User: Which surface does this minibinder cover? Its target is the microcin J25-processing protein McjB C-terminal domain-containing protein from Alteromonadaceae.

Target sequence: MIKPLKQFAALTKAEKRWFWRCWWLFAKWHLKIRFQPYQKWKEDIFGGDNKESERSLTLSIARAIQLSEMAARNHIFKINCLRRCLVQQQLLSQYGFKLQLHFGVAKEHNKLKAHCWLTHNGALINDSEDVVSTYTELTMAEQQTRQIIGALK

Starting binder sequence: GLFFLHFFFHFFFGPDGKKKKREESRETDKRIIPIMEKFFKEQPNASGPIKTITVTNPDGDVYTVEAPENMIDKFKEYWEAFQAMKEQMDD

Backbone model:
Amino acid sequence: MIKPLKQFAALTKAEKRWFWRCWWLFAKWHLKIRFQPYQKWKEDIFGGDNKESERSLTLSIARAIQLSEMAARNHIFKINCLRRCLVQQQLLSQYGFKLQLHFGVAKEHNKLKAHCWLTHNGALINDSEDVVSTYTELTMAEQQTRQIIGALK
Amino acid sequence: GLFFLHFFFHFFFGPDGKKKKREESRETDKRIIPIMEKFFKEQPNASGPIKTITVTNPDGDVYTVEAPENMIDKFKEYWEAFQAMKEQMDD
């Protein structure tokens, strides 16, 4: 509680603007994904089918993701791992970054646990190798992944 | 429609979510099943006759699904994975 406030106060103006943009974007997408049919938001979340962005990101990808993770942890809604990944992927696509979404499962105490994460050019950006290596990845094409996300909504 | 949208801004504390959550869970399962059936039937290494099997969600609902004989174990593995993902989307 006190430690997150101290971390926020230490951010630059640009970092604070990015944090609040992420915070409001998580809120918007939480409500849209929960209450709208997938067909209404799929083009918005996946970049409108091959549109390229010409925006320039003023933060490094790593810092932008770090601040978005901070916004998700300090949110009034419970931002699950799938919604976190979808919003981060959509947000960075506006700056021309193509991120890859992955699903994985692990078995703990006779119970399956599921997880998702993002990579950029094969490198993890919103999770650690220690966590991801405990999961077995589900191998699916991007189109089938989008169909499953639509079914899960 | 979904008239619950009219009350949504006051709904963060609804005690009745268990029934609604189970109905949404069944609708999600009905959408997942044809995607999985098509995916496994179309796998290049799929072989054997198409078998009719049953899968069960965490709430106890039972479904009859079709999968190639050599894909049944993977179908069940993916089914359980998507049940775990479904819980994360609802939370």
């Amino acid at each position: 509680m006190i430690k997150p406030l101290k971390q926020f106060a230490a951010l630059t103006k640009a970092e604070k603007r990015w944090f609040w943009r992420c915070w409001w974007l998580f809120a918007k997408w939480h409500l849209k994904i929960r209450f709208q049919p997938y067909q209404k938001w799929k083009e918005d979340i996946f970049g409108g089918d091959n549109k390229e962005s010409e925006r320039s990101l003023t933060l490094s990808i790593a810092r932008a993701i770090q601040l978005s993770e901070m916004a998700a942890r300090n949110h009034i809604f419970k931002i699950n791992c799938l919604r976190r990944c979808l919003v981060q992927q959509q947000l960075l696509s506006q700056y021309g970054f193509k991120l890859q979404l992955h699903f994985g499962v692990a078995k703990e105490h006779n119970k399956l646990k599921a997880h998702c994460w993002l990579t950029h050019n094969g490198a993890l950006i919103n999770d650690s190798e220690d966590v991801v290596s405990t999961y077995t990845e589900l191998t699916m094409a991007e189109q089938q992944t989008r169909q499953i996300i639509g079914a899960l909504k | 429609g979904l008239f619950f949208l009219h009350f949504f801004f006051h709904f963060f504390f609804g005690p009745d979510g268990k029934k609604k959550k189970r109905e949404e869970s069944r609708e999600t399962d009905k959408r997942i099943i044809p995607i999985m059936e098509k995916f496994f039937k179309e796998q290049p290494n799929a072989s054997g006759p198409i078998k009719t099997i049953t899968v069960t969600n965490p709430d106890g609902d039972v479904y009859t699904v079709e999968a190639p004989e050599n894909m049944i174990d993977k179908f069940k593995e993916y089914w359980e994975a998507f049940q775990a993902m479904k819980e994360q989307m609802d939370d």

Reply: It covers a largely hydrophobic patch. Binder helix 2 lies along the target helix running from Gln144 to Leu152. Binder helix 3 crosses the target's loop at Leu138 and Met140 and its strands at Phe103, Val105, Leu112 and Ala114, ending near target Asn80. All structures and binding effects here are computed predictions, and none is a measurement.

User: The first step changes binder Phe39 to Trp. The phenylalanine rests against target Gln144. What happens?

Reply: The edit is predicted to be strongly beneficial, and this variant becomes the current lead. Trp39 keeps target Gln144, reaches Met140 and Ile148, and hydrogen bonds to Gln147. The indole probably suits this spot because it offers both a broad nonpolar face and a hydrogen bond donor.

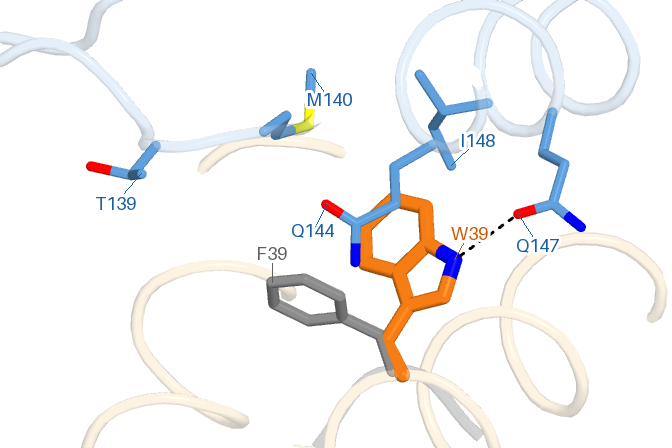
Binder Phe39 to Trp, with the old side chain gray, the new one orange, and target residues including Met140, Gln144, Gln147 and Ile148 blue. Here and below, any dashes link polar atoms that lie close in one sampled model; the discussion ignores those that don't recur across predictions.

User: What about binder Phe8 to Asp with Ala84 to Lys? Phe8 has no stable target contact, while Ala84 touches target Leu112 and Ala114.

Reply: The pair is inferior by the score and is dropped. Asp8 makes no lasting contact either, Lys84 retains only target Ala114, and binder Trp39 loses its hydrogen bond. A charge may fit poorly beside target Leu112, though an effect of Asp8 on the binder's fold is also possible.

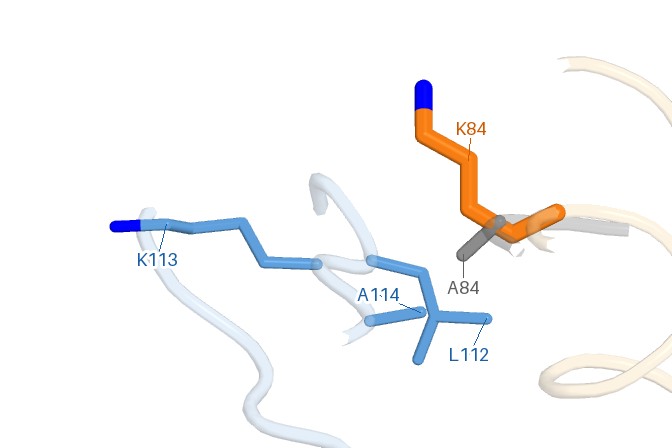
Binder Ala84 to Lys beside target Leu112, Lys113 and Ala114.

User: Next come binder Ile35 to Leu and Glu77 to Leu. Ile35 meets target Gln147, and Glu77 has no consistent partner.

Reply: Together they are predicted to be beneficial, and both are carried forward. Leu35 still meets target Gln147, Leu77 grazes target Val105, and binder Glu80 picks up target Leu112. Removing a charge near a nonpolar strand may help, but the contact changes are small and neither edit is isolated.

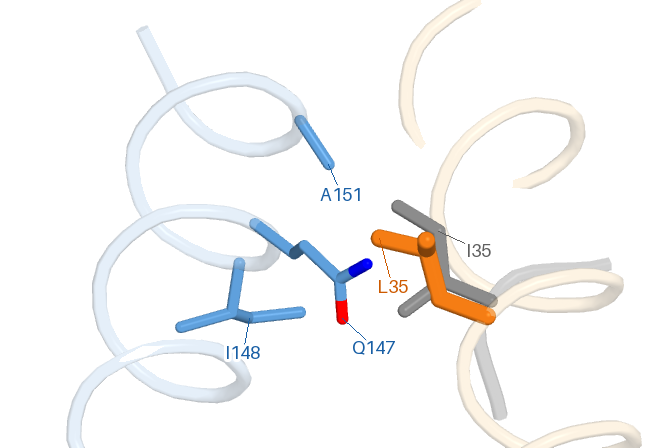
Binder Ile35 to Leu near target Gln147, Ile148 and Ala151.

User: Binder Asp91 lies against target Lys78. How does Asp91 to Gln fare?

Reply: It is predicted to be neutral, so Asp91 stays. Gln91 only brushes target Lys78, which suggests that this contact at the binder's tail contributes little.

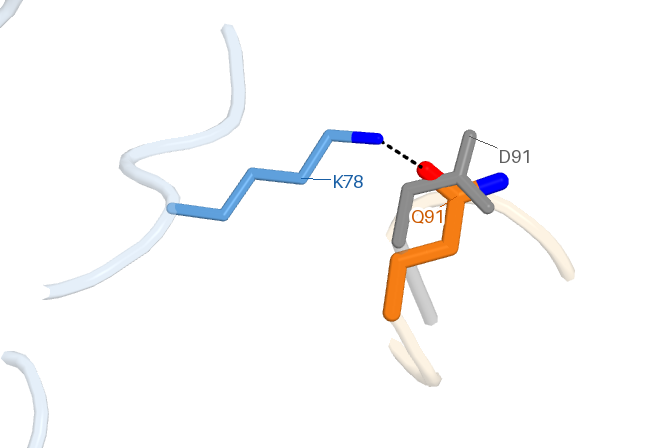
Binder Asp91 to Gln next to target Lys78.

User: And binder Thr28 to Lys with Ala84 to Leu? In the current lead, Thr28 touches target Leu152, and Ala84 touches target Lys113 and Ala114.

Reply: This variant is superior by the score and becomes the current lead. Lys28 hydrogen bonds to the backbone of target Leu152 and reaches Lys153, while Leu84 spans target Leu112, Lys113 and Ala114. Binder Gln88 also moves from target Ala114 to Asn80. The gain could come from the new bond at the target's helix end, from fuller coverage of its strand, or from both.

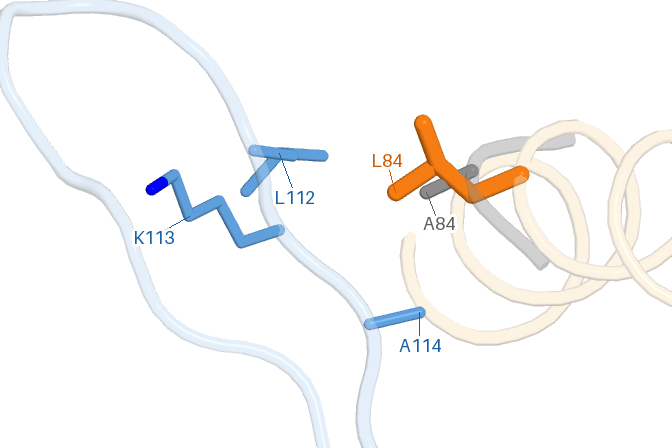
Binder Ala84 to Leu against target Leu112, Lys113 and Ala114.

User: What follows from binder Lys28 to Asp and Tyr78 to His? Lys28 has those contacts with target Leu152 and Lys153, and Tyr78 leans on target Leu138 and bonds to the Thr139 backbone.

Reply: The combination is predicted to be strongly deleterious and is discarded. Asp28 disengages, and His78 touches target Leu138 and Met140 without the backbone bond. The binder shifts, and its Arg31 loses target Ala151 and Lys153. An acid may be unwelcome near the target's C-terminus, and histidine may be too short to replace tyrosine's bond.

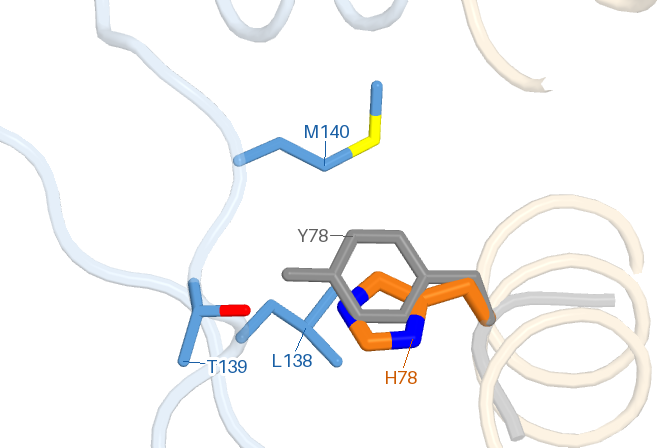
Binder Tyr78 to His by target Leu138, Thr139 and Met140.

User: Consider binder Trp39 to Gln with Gln88 to Ser. Trp39 contacts target Met140, Gln144, Gln147 and Ile148, while Gln88 touches and hydrogen bonds to target Asn80 and Leu82.

Reply: By the score this is far inferior, and the current lead stands. Gln39 keeps only target Gln144, and Ser88 bonds to target Asn80 but gives up Leu82. Both smaller residues cover less of the target, a likely cost that cannot be divided between them.

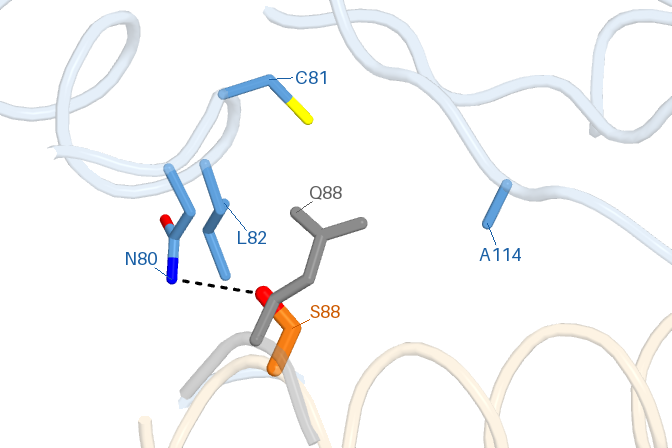
Binder Gln88 to Ser near target Asn80, Cys81 and Leu82.

User: Binder Phe82 sits among target Leu138, Met140 and Ile148. What does Phe82 to Glu do?

Reply: This single edit is predicted to be strongly deleterious and is not kept. The binder can no longer be placed reliably, so its new contacts are unknown. Burying a carboxylate among nonpolar side chains probably costs too much.

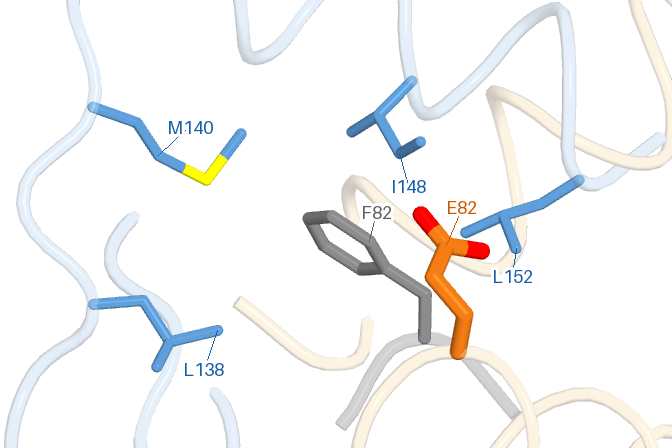
Binder Phe82 to Glu, overlaid on the earlier design's pose, with target Leu138, Met140 and Ile148.

User: How about binder Leu35 to Phe and Leu77 to Phe? Leu35 now touches target Gln147 and Ile148, and Leu77 touches target Val105.

Reply: The predicted effect is neutral, and both leucines stay. Phe35 adds target Gln144 and Phe77 adds target Leu138, but binder Trp39 loses target Ile148 and its bond to Gln147. The gains and losses may cancel.

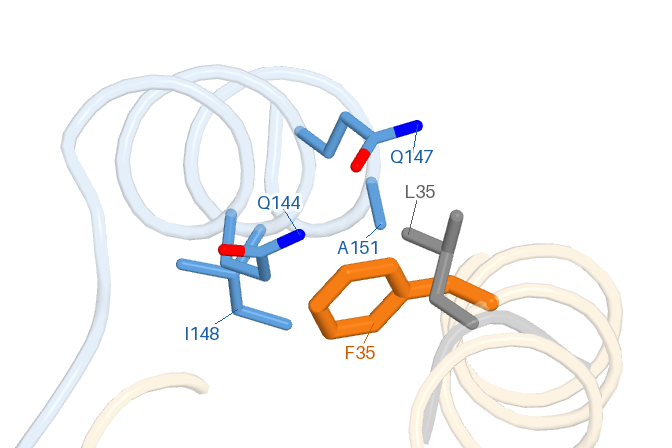
Binder Leu35 to Phe alongside target Gln144, Gln147 and Ile148.

User: This step pairs binder Phe82 to Val with Leu84 to Val. Phe82 contacts target Leu138, Met140 and Ile148, and Leu84 covers target Leu112 through Ala114.

Reply: The result is far inferior by the score, so neither is adopted. Val82 reaches only target Ile148, and Val84 only target Ala114. Valine is probably too short to cover these surfaces, and its beta branching is also less favorable in a helix.

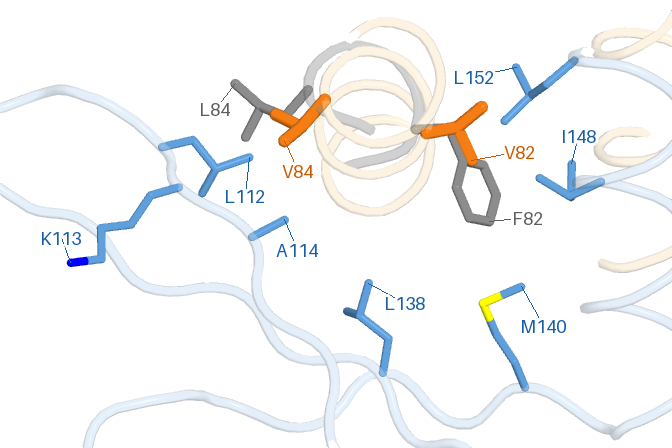
Binder Phe82 to Val and Leu84 to Val, with target Leu112, Ala114, Leu138, Met140 and Ile148.

User: What of binder Leu35 to Ala with Met89 to Trp? Leu35 meets target Gln147 and Ile148. Met89 touches target Leu82, Ile149, Leu152 and Lys153, and its backbone bonds to Arg83.

Reply: They are predicted to be neutral together, leaving the current lead in place. Ala35 loses steady contact. Trp89 settles against a different set of target residues, including Cys81, Phe103, Ala114 and His115. The ring may offset what alanine loses, or both positions may simply be tolerant.

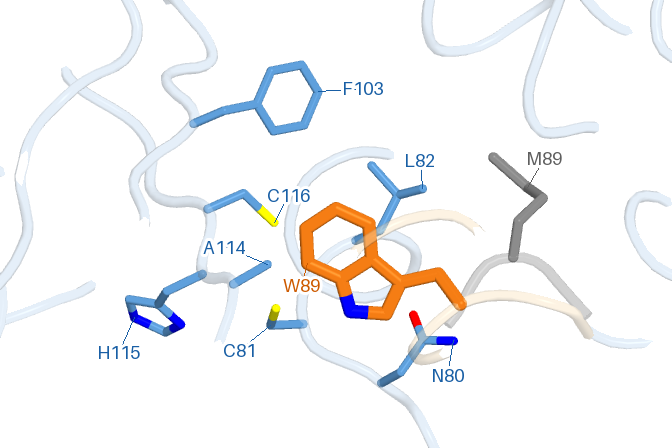
Binder Met89 to Trp among target Cys81, Leu82, Phe103, Ala114 and His115.

User: Now take binder Ile32 to Glu and Ala81 to Leu. Ile32 rests on target Ile148 and Ala151, and Ala81 on target Leu138.

Reply: A strongly deleterious effect is predicted, and the pair is dropped. No trustworthy arrangement of the complex emerges. A charge against the target's nonpolar helix face is a plausible cause, but this step alone cannot exclude crowding by binder Leu81.

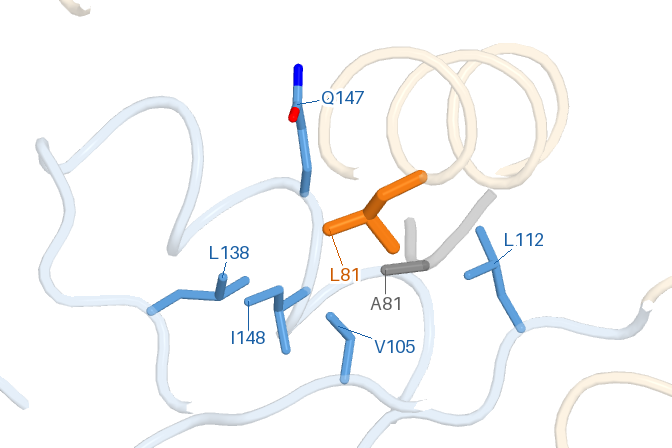
Binder Ala81 to Leu with target Val105, Leu112 and Leu138.

User: What about binder Trp39 to Thr with Asp91 to Gln? Trp39 bridges target Met140 and the helix around Gln147, while Asp91 now only skims target His30, Arg34, Asn80 and Arg83.

Reply: That variant is inferior by the score and is set aside. The binder repositions, with Thr39 on target Leu138 and Met140 and the Gln91 backbone bonded to target Arg34. Binder Ile32, Tyr78 and Phe82 all give up contacts. Since Asp91 to Gln alone is neutral in an earlier lead, losing the indole is the likelier cause.

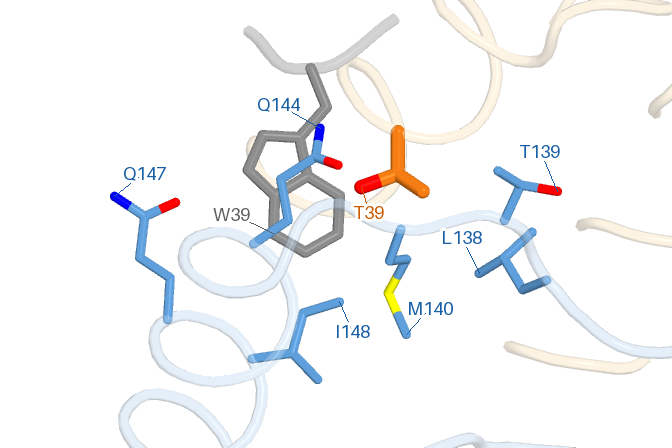
Binder Trp39 to Thr near target Leu138, Met140, Gln144 and Gln147.

User: Binder Glu80 touches target Leu112. How does Glu80 to Asp compare?

Reply: It is level by the score, so Glu80 remains. Asp80 still touches target Leu112, suggesting that the length of this acid matters little.

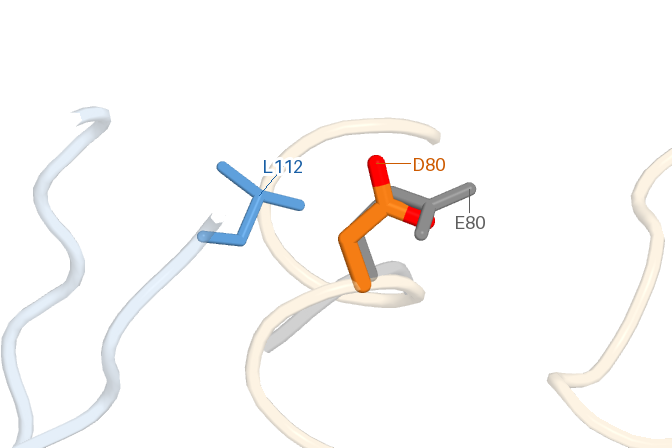
Binder Glu80 to Asp beside target Leu112.

User: And binder Ile32 to Leu with Tyr78 to Leu? Ile32 contacts target Ile148 and Ala151, while Tyr78 contacts target Leu138 and bonds to the Thr139 backbone.

Reply: These edits are predicted to be strongly deleterious and are not retained. Leu32 makes only glancing contact with target Ile148, Ala151 and Leu152. Leu78 keeps target Leu138, but its side chain cannot hydrogen bond. Hydrophobicity alone seems insufficient at one or both positions.

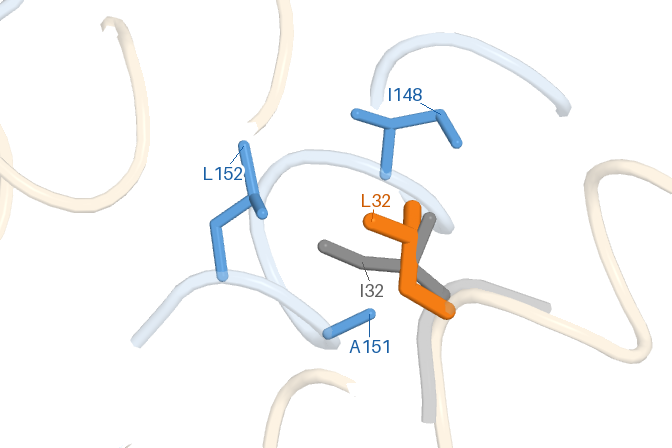
Binder Ile32 to Leu by target Ile148, Ala151 and Leu152.

User: What happens with binder Leu35 to Ile and Ala81 to Leu? Leu35 lies on target Gln147 and Ile148, and Ala81 on target Leu138.

Reply: The pair is predicted to be neutral, and the current lead is unchanged. Ile35 keeps only target Gln147, while Leu81 reaches target Phe103 and Val105 as well as Leu138. Leucine apparently fits here, which points to Ile32 to Glu as the main problem in the earlier pairing.

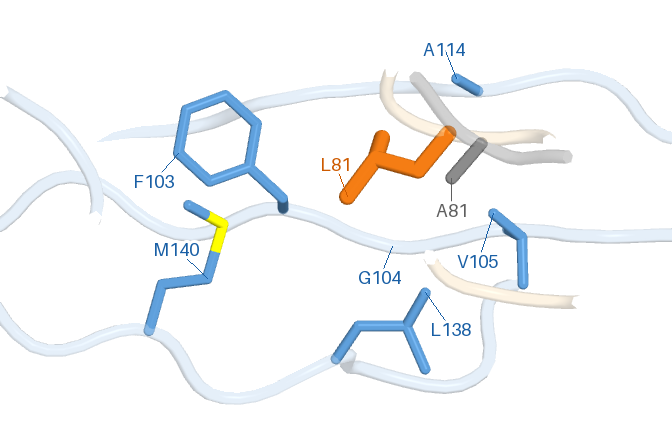
Binder Ala81 to Leu against target Phe103, Val105 and Leu138.

User: Which design is best overall?

Reply: It is the binder carrying Thr28 to Lys, Ile35 to Leu, Phe39 to Trp, Glu77 to Leu and Ala84 to Leu. It is far superior to the start by the score, and its interface is predicted with confidence.

Final binder sequence: GLFFLHFFFHFFFGPDGKKKKREESREKDKRIIPLMEKWFKEQPNASGPIKTITVTNPDGDVYTVEAPENMIDKFKLYWEAFQLMKEQMDD

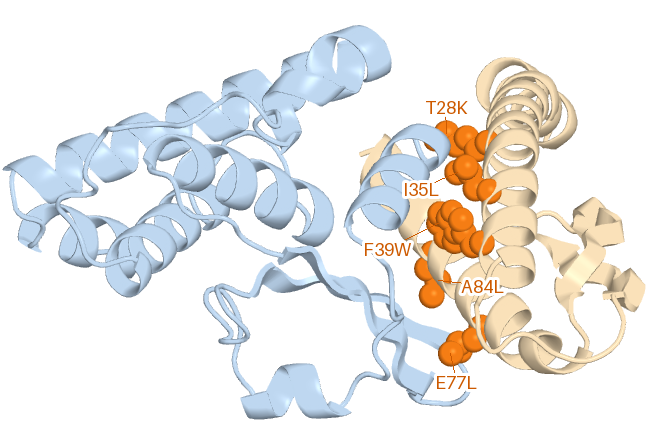
The whole final complex, with the target pale blue, the binder pale orange, and side chains that differ from the start as orange spheres.

User: So what does this target want from a binder?

Reply: The predictions favor large aromatic side chains around target Met140 and Ile148. Binder Trp39, which adds a hydrogen bond, and Phe82 have the clearest support, because single edits test both positions.

Paired edits give less certain support to binder Ile32 against the target helix, Leu84 across the target strand, and Leu77 near target Val105. They also favor side chains able to hydrogen bond to the target's backbone: binder Lys28 to Leu152, Tyr78 to Thr139, and Gln88 to Leu82. Binder positions 35, 80, 81, 89 and 91 appear more permissive, and extra contacts there bring no clear predicted gain.

The predictions disfavor a charge at binder position 82, and probably at 32 and 84, as well as an acid at 28. They also weigh against shrinking the side chains at 39, 82 and 84, or giving up the backbone hydrogen bonds around the hydrophobic patch.